The target is a bacterial methyltransferase domain protein. Its binding site is mostly helical, with a few adjoining loops, and mixes hydrophobic and charged side chains. A 79-residue minibinder meets it with its first and third helices.

Target sequence: MIERYSKRLDQLGHDVRTLGWGSLEQQRHRFMQTLCCKNFANDKSILDIGCGFGDYLAYLIEKNIPFKNYKGIDINPDLIDQCIKIWKGRNFHASFRVENITEGGQKKSIADIGIMLGLLNLNHYGKIDNYNYSFNLIRNAFSLVSETLIVDFLSSKLTPQYPKEEFVFYHDPSAILEFVLSLTSNVVLKHDYAPIPQKEFMLFLYK

Starting binder: SLEEQFDDLVEQLEEVLRILDEGMRAAERAGENPENSPAADEVYAEFGMTRGEAISLAYTLYAMAAYTLNQMRAEEARS

Predicted complex (target, then binder):
Amino acid sequence: MIERYSKRLDQLGHDVRTLGWGSLEQQRHRFMQTLCCKNFANDKSILDIGCGFGDYLAYLIEKNIPFKNYKGIDINPDLIDQCIKIWKGRNFHASFRVENITEGGQKKSIADIGIMLGLLNLNHYGKIDNYNYSFNLIRNAFSLVSETLIVDFLSSKLTPQYPKEEFVFYHDPSAILEFVLSLTSNVVLKHDYAPIPQKEFMLFLYK
Amino acid sequence: SLEEQFDDLVEQLEEVLRILDEGMRAAERAGENPENSPAADEVYAEFGMTRGEAISLAYTLYAMAAYTLNQMRAEEARS
């Protein structure tokens, strides 16, 4: 009985790896960097800002990372609807809601640890200042957490063999570091990984 | 039931995999690289997704199905 389910899933796992191997490994590599955070524990709540389809939650479950509960937020109601369908009736203490944090105004935290991955990479083409946009989101996200915010970026310190793309925005690590040090003195900047030929970096802001 | 949850997740996963396969075949017909194919991108777009989003959804569904199967194993062992 269980063997039938196991055999079916093994074939589907092979198909997922075959069709998505490169992109999946790149994303898992980014998620792995968040595990440098010191305070993951089974009494900590997680806020996933820009949660998409909930693939970070799936990663936490796959890696047996302890957490108390998980809250996924995204501005796209279609993605949230899909998350609710995927996660309905599961015993992970997970919830999903449509939320836009650009306005700010939150007076108390809603989670212990927040992650904000892949959310600051869009180039706004001068319609708004990309740094001011990023600073505002980081400030607002940091106010939503009681302990830690983790956020990543494409780095302006590109490798020589990889040209810049116009539709994405590359942040200067030193400019972002200067800003986040104005929010807290307890900061780690991680610039030692590259899931693709372009450089990325991650900031850990501790309260 | 856990079996019903597993079947639902797998059904969704099979649908996403069919979309990805259709995109790959569209790239092949166009003589394009499946990982960077305008023809494939049109297939995914009809379902409201990019290639990367479809792969992410497939991974999430697979991971959840695997977790559900482990819960089924744990219940069987507990009996």

No experiment stands behind the structures or outcomes here; all are computed predictions. Each mutant is made from the current lead and compared with it, beginning with the starting binder.

## Mutant 1

Problem: With R73->K and E76->K, is the binder predicted to hold the target more firmly?

Solution: No, about as firmly, so the starting binder stays. Near the end of helix 3, K73 still meets target I2 but loses arginine's hydrogen bond to target S6. Position 76 only grazes target I2 either way.

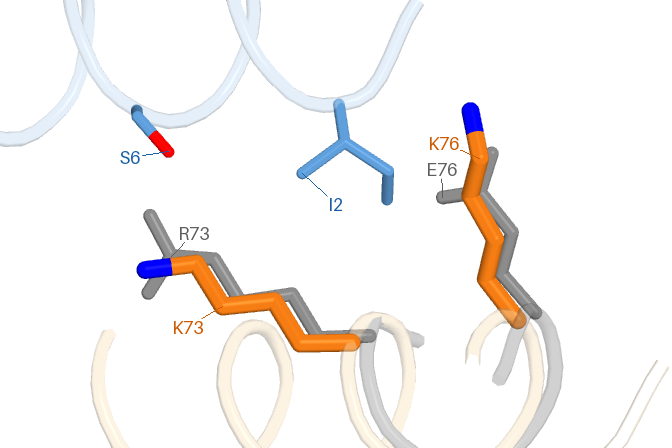
R73->K and E76->K beside target I2 and S6, with old side chains gray, new ones orange and target residues blue. Only one of the repeated predictions is pictured each time, with dashes for its possible hydrogen bonds; the text goes by what most predictions agree on, which may be fewer bonds.

## Mutant 2

Problem: In what direction, if any, do V10->A and A63->V move predicted binding?

Solution: Sharply upward, and this becomes the current lead. On helix 3, A63 hardly reaches target A58, whereas valine rests against target A58, I61 and E62, plausibly filling spare room. On helix 1, A10 keeps target R8 and releases target L12, while binder L13, E14 and L17 gain contacts. Either mutation could supply the benefit.

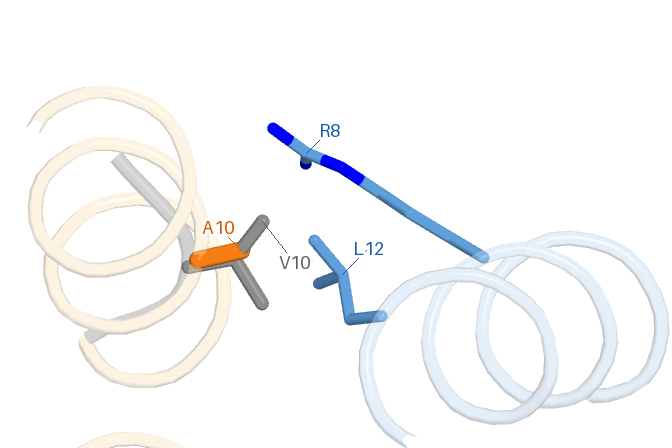
V10->A beside target R8 and L12.

## Mutant 3

Problem: Predict the effect of T60->I and A66->K on complex formation.

Solution: It is predicted to be favored, and both mutations join the current lead. On helix 3, isoleucine keeps threonine's contacts with target A58 and W87, trading target I86 for F53 and D55. A nonpolar side chain may suit these aromatic neighbors better, though its effect is not isolated. Position 66 touches target L9 before and after.

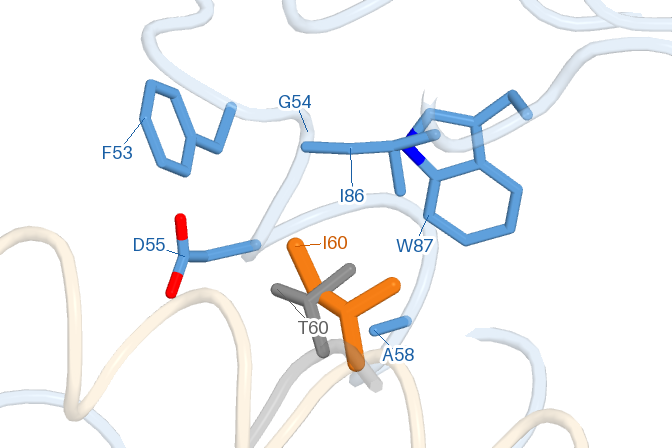
T60->I among target F53, D55, A58, I86 and W87.

## Mutant 4

Problem: What do Y59->G and M64->L do to affinity?

Solution: They leave predicted affinity about unchanged, and neither is kept. Glycine gives up tyrosine's packing against target L24, R28, A58 and E62, and its hydrogen bond to E62. Leucine keeps target W87 and exchanges target I86 for R90 and F92. These contacts, and new ones from binder I55, may offset the loss.

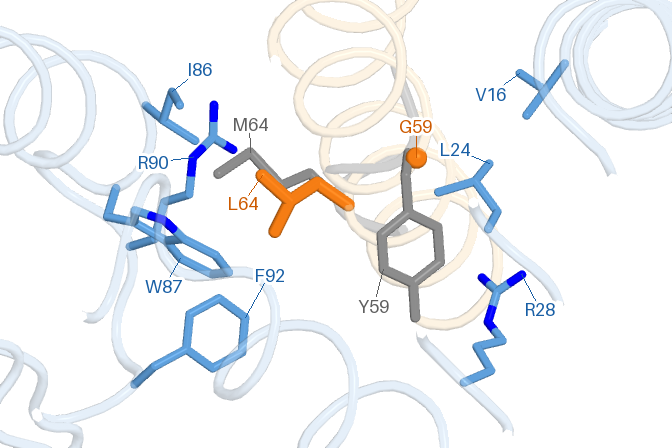
Y59->G and M64->L with target L24, R28, I86, W87, R90 and F92.

## Mutant 5

Problem: Pair Y59->G with M72->W instead. Should we expect a firmer hold?

Solution: No, the predicted hold is weaker, and the current lead stands. Tyrosine's contacts disappear again, while tryptophan, late in helix 3, meets the same target I2 and Y5 as methionine. Perhaps the missing tyrosine now goes uncompensated, or the bulky tryptophan carries its own cost.

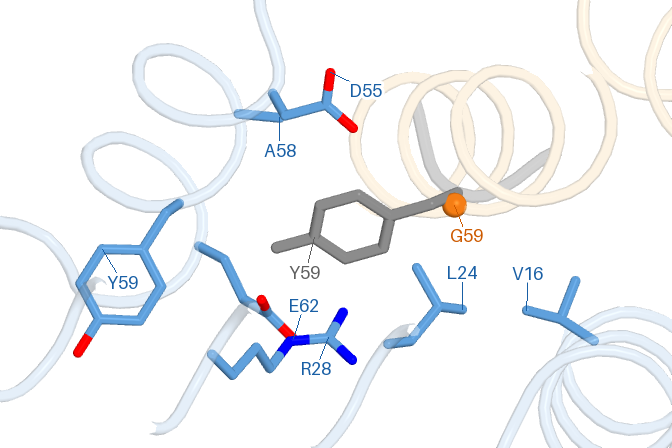
Y59->G with target L24, R28, A58 and E62.

## Mutant 6

Problem: Which way, if any, do F6->V and I60->H shift computed binding?

Solution: Steeply downward, so both are discarded. On helix 1, valine keeps target Y5 but no longer reaches target L9. Histidine hydrogen-bonds to target D55 and picks up G54 and I86, yet loses F53. Reduced hydrophobic cover and burial of a polar ring could each outweigh the new bond.

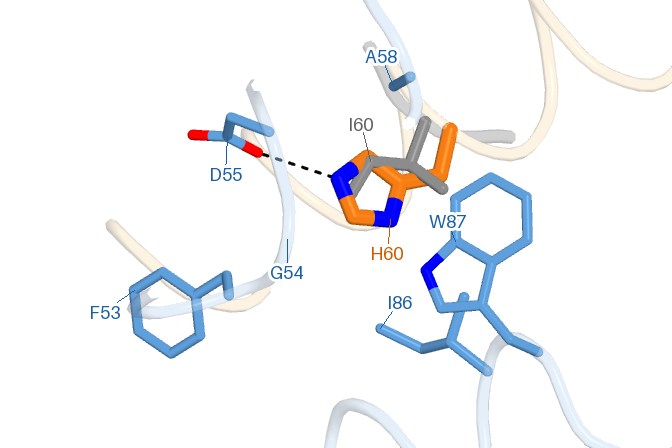
I60->H among target F53, G54, D55, I86 and W87.

## Mutant 7

Problem: Predict how complex formation responds to E53->Y and I60->V.

Solution: It is predicted to be disfavored, and the current lead stays. Early in helix 3, tyrosine lies against target F53, as glutamate does. Valine loses target A58 and touches target I86, which binder L57 releases. The shorter side chain may fill this space less well, although tyrosine could share the blame.

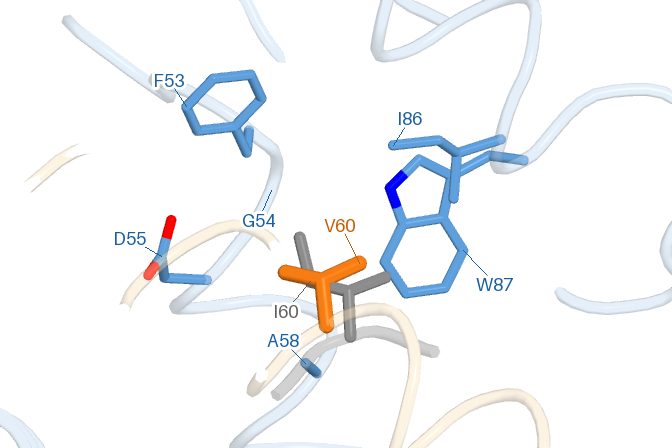
I60->V among target F53, D55, A58, I86 and W87.

## Mutant 8

Problem: Tell me what E35->Y and Y67->W do to affinity.

Solution: Modelled affinity stays about level, and neither is adopted. In a binder loop, Y35 turns a glancing contact with target W21 into packing, without evident benefit. On helix 3, tryptophan meets target I61 and F92 just as tyrosine does, suggesting that either ring serves.

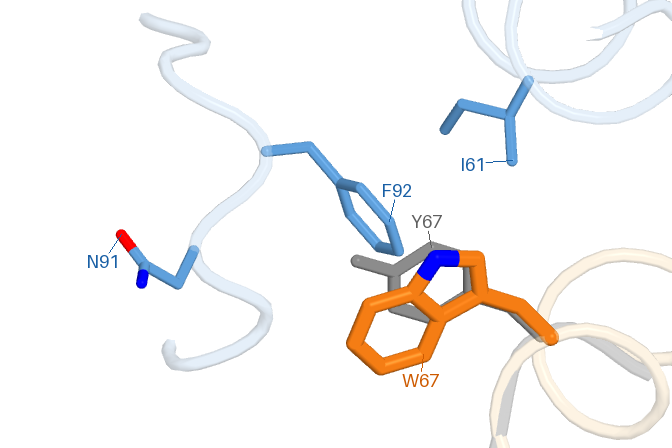
Y67->W beside target I61, N91 and F92.

## Mutant 9

Problem: Would E3->D and E53->D tighten the predicted grip?

Solution: No, it is much the same, as the current lead remains in place. Both side chains shorten by a carbon but keep their charge and their partners: target Y5 for binder position 3, and target F53 for binder position 53.

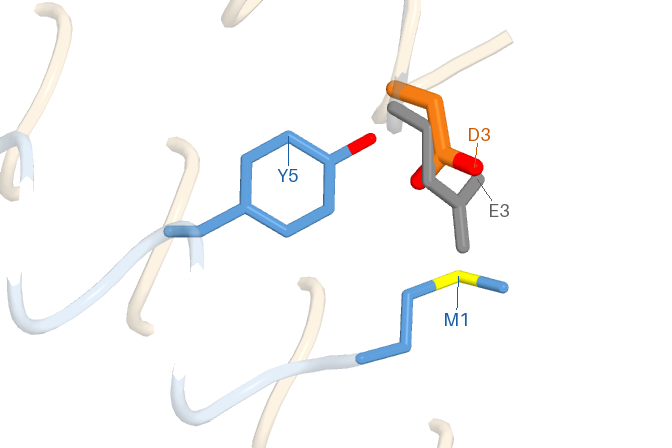
E3->D beside target M1 and Y5.

## Mutant 10

Problem: Where, if anywhere, do E53->W and V63->L take predicted binding?

Solution: Far downward, and both are dropped. Tryptophan keeps target F53 and adds L79. Leucine, though larger than valine, retains only target A58, losing I61 and E62, and binder Y59 stops packing against target A58 and E62. Leucine's shape may disturb the fit between helices, but tryptophan's bulk could also contribute.

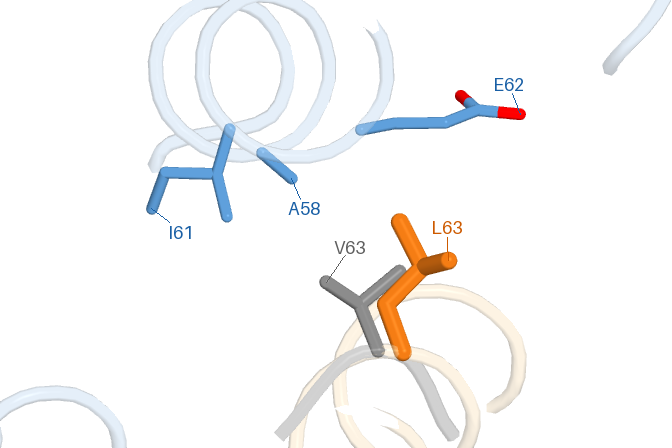
V63->L beside target A58, I61 and E62.

## Mutant 11

Problem: Predict the outcome of E3->W and L20->I for complex formation.

Solution: It is predicted to be essentially unaffected, so neither carries forward. These helix 1 positions keep their respective partners, target Y5 and L19. The large ring finds nothing new, and isoleucine preserves leucine's hydrophobic character.

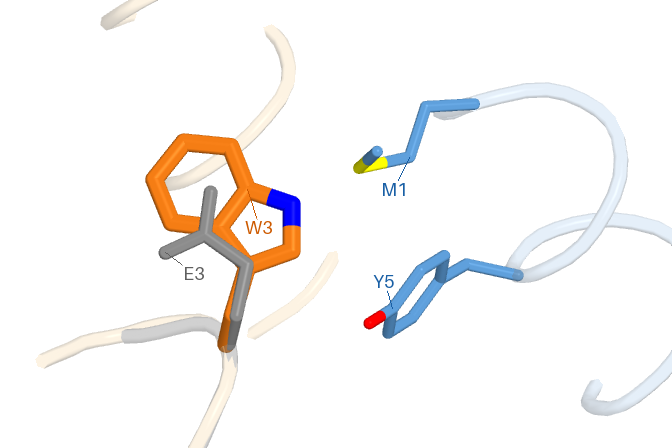
E3->W beside target M1 and Y5.

## Mutant 12

Problem: What happens to affinity with K66->R and M72->K?

Solution: Computed affinity hardly changes, and the current lead holds. Arginine keeps target L9 and adds a hydrogen bond to the backbone of target E62. Lysine at 72 keeps target I2 but loses Y5. The effects may cancel, or both may be small.

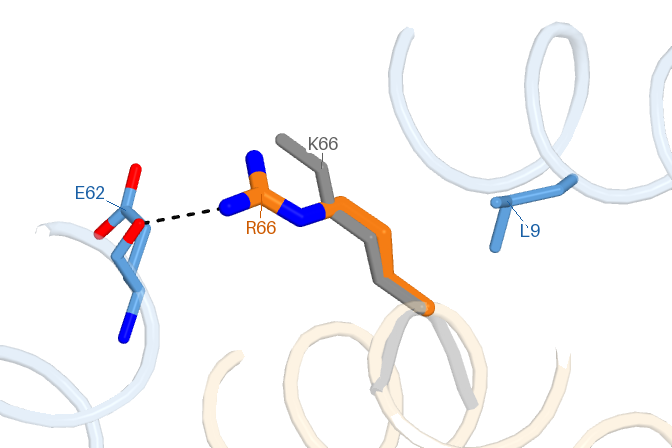
K66->R beside target L9 and E62.

## Mutant 13

Problem: Given V63->A and M64->Q, is the binder expected to hold on more firmly?

Solution: No, about as firmly, and neither is retained. Alanine loses target I61 and E62. Glutamine keeps target W87, adds F92 and hydrogen-bonds to the backbone of I86. It may compensate for the missing valine, or valine may matter less than its contacts suggest.

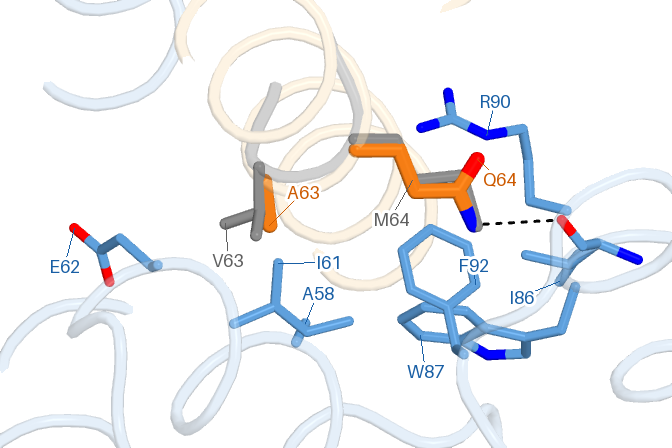
V63->A and M64->Q with target A58, I61, E62, I86, W87 and F92.

## Mutant 14

Problem: In what direction, if any, do M24->Y and E76->K move binding?

Solution: Predicted binding stays roughly put, and the current lead is unchanged. On helix 1, tyrosine loses methionine's contact with target L19. Lysine only brushes target I2, against which the current lead's E76 rests. Both peripheral contacts appear dispensable.

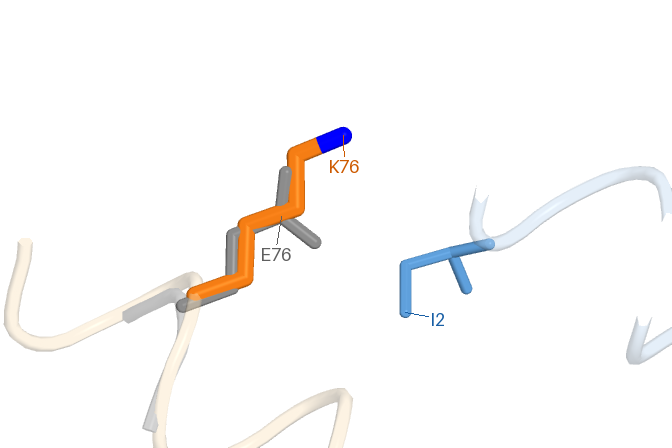
E76->K beside target I2.

## Mutant 15

Problem: Predict what A10->D and E14->G mean for complex formation.

Solution: Little change is predicted, and neither is kept. Glycine loses the salt bridge to target R8 and the contact with target L12. Aspartate forms its own bridge to R8, while binder D7 loses one. The new carboxylate may stand in for the other two.

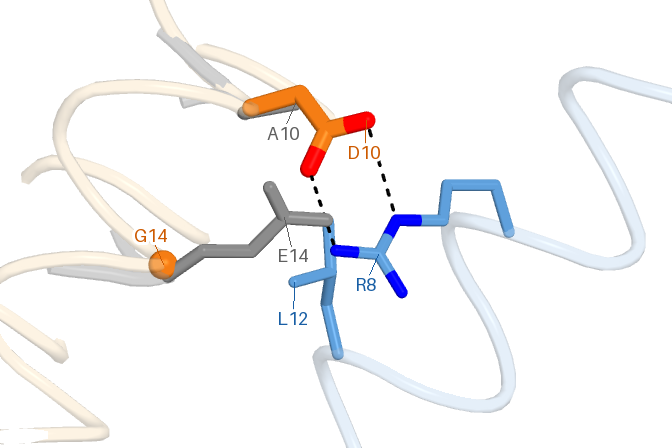
A10->D and E14->G beside target R8 and L12.

## What the target wants

The best design overall is mutant 3, which carries V10->A, T60->I, A63->V and A66->K. It is predicted to bind far better than the starting binder, with a confidently modelled interface.

Final binder: SLEEQFDDLAEQLEEVLRILDEGMRAAERAGENPENSPAADEVYAEFGMTRGEAISLAYILYVMAKYTLNQMRAEEARS

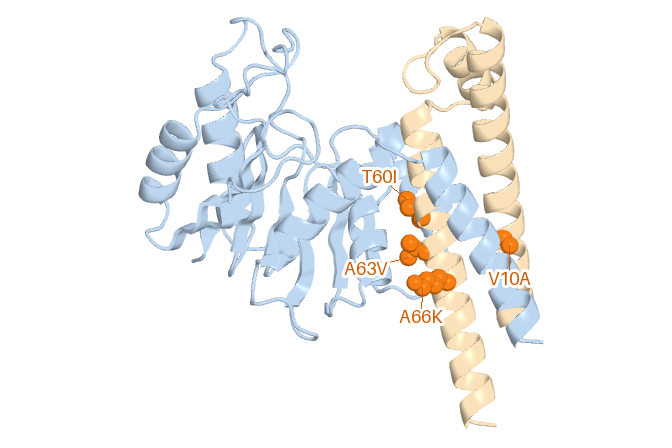
The final complex, with the target pale blue, the binder pale orange and side chains that differ from the start as orange spheres.

Because mutations come in pairs, preferences at single positions are inferences. The predictions favor well-fitted hydrophobic side chains in the middle of helix 3: isoleucine at 60 against target F53, A58 and W87, and valine at 63 against target A58, I61 and E62. Alanine at 63 is tolerated alongside Q64. Nearby, the models accept either tyrosine or tryptophan at 67, and methionine, leucine or glutamine at 64 against target W87.

On helix 1, the favored design places F6 against target Y5 and L9, leucines at 13 and 17 along target L12, V16 and L19, a small residue at 10, and an acidic side chain near target R8. Binder positions 3, 24, 35 and 76 seem permissive.

The predictions argue against histidine at 60 with valine at 6, valine at 60 with tyrosine at 53, leucine at 63 with tryptophan at 53, and glycine at 59 with tryptophan at 72. They favor a close nonpolar fit at the center, and show no dependable reward for extra bulk or an added hydrogen bond.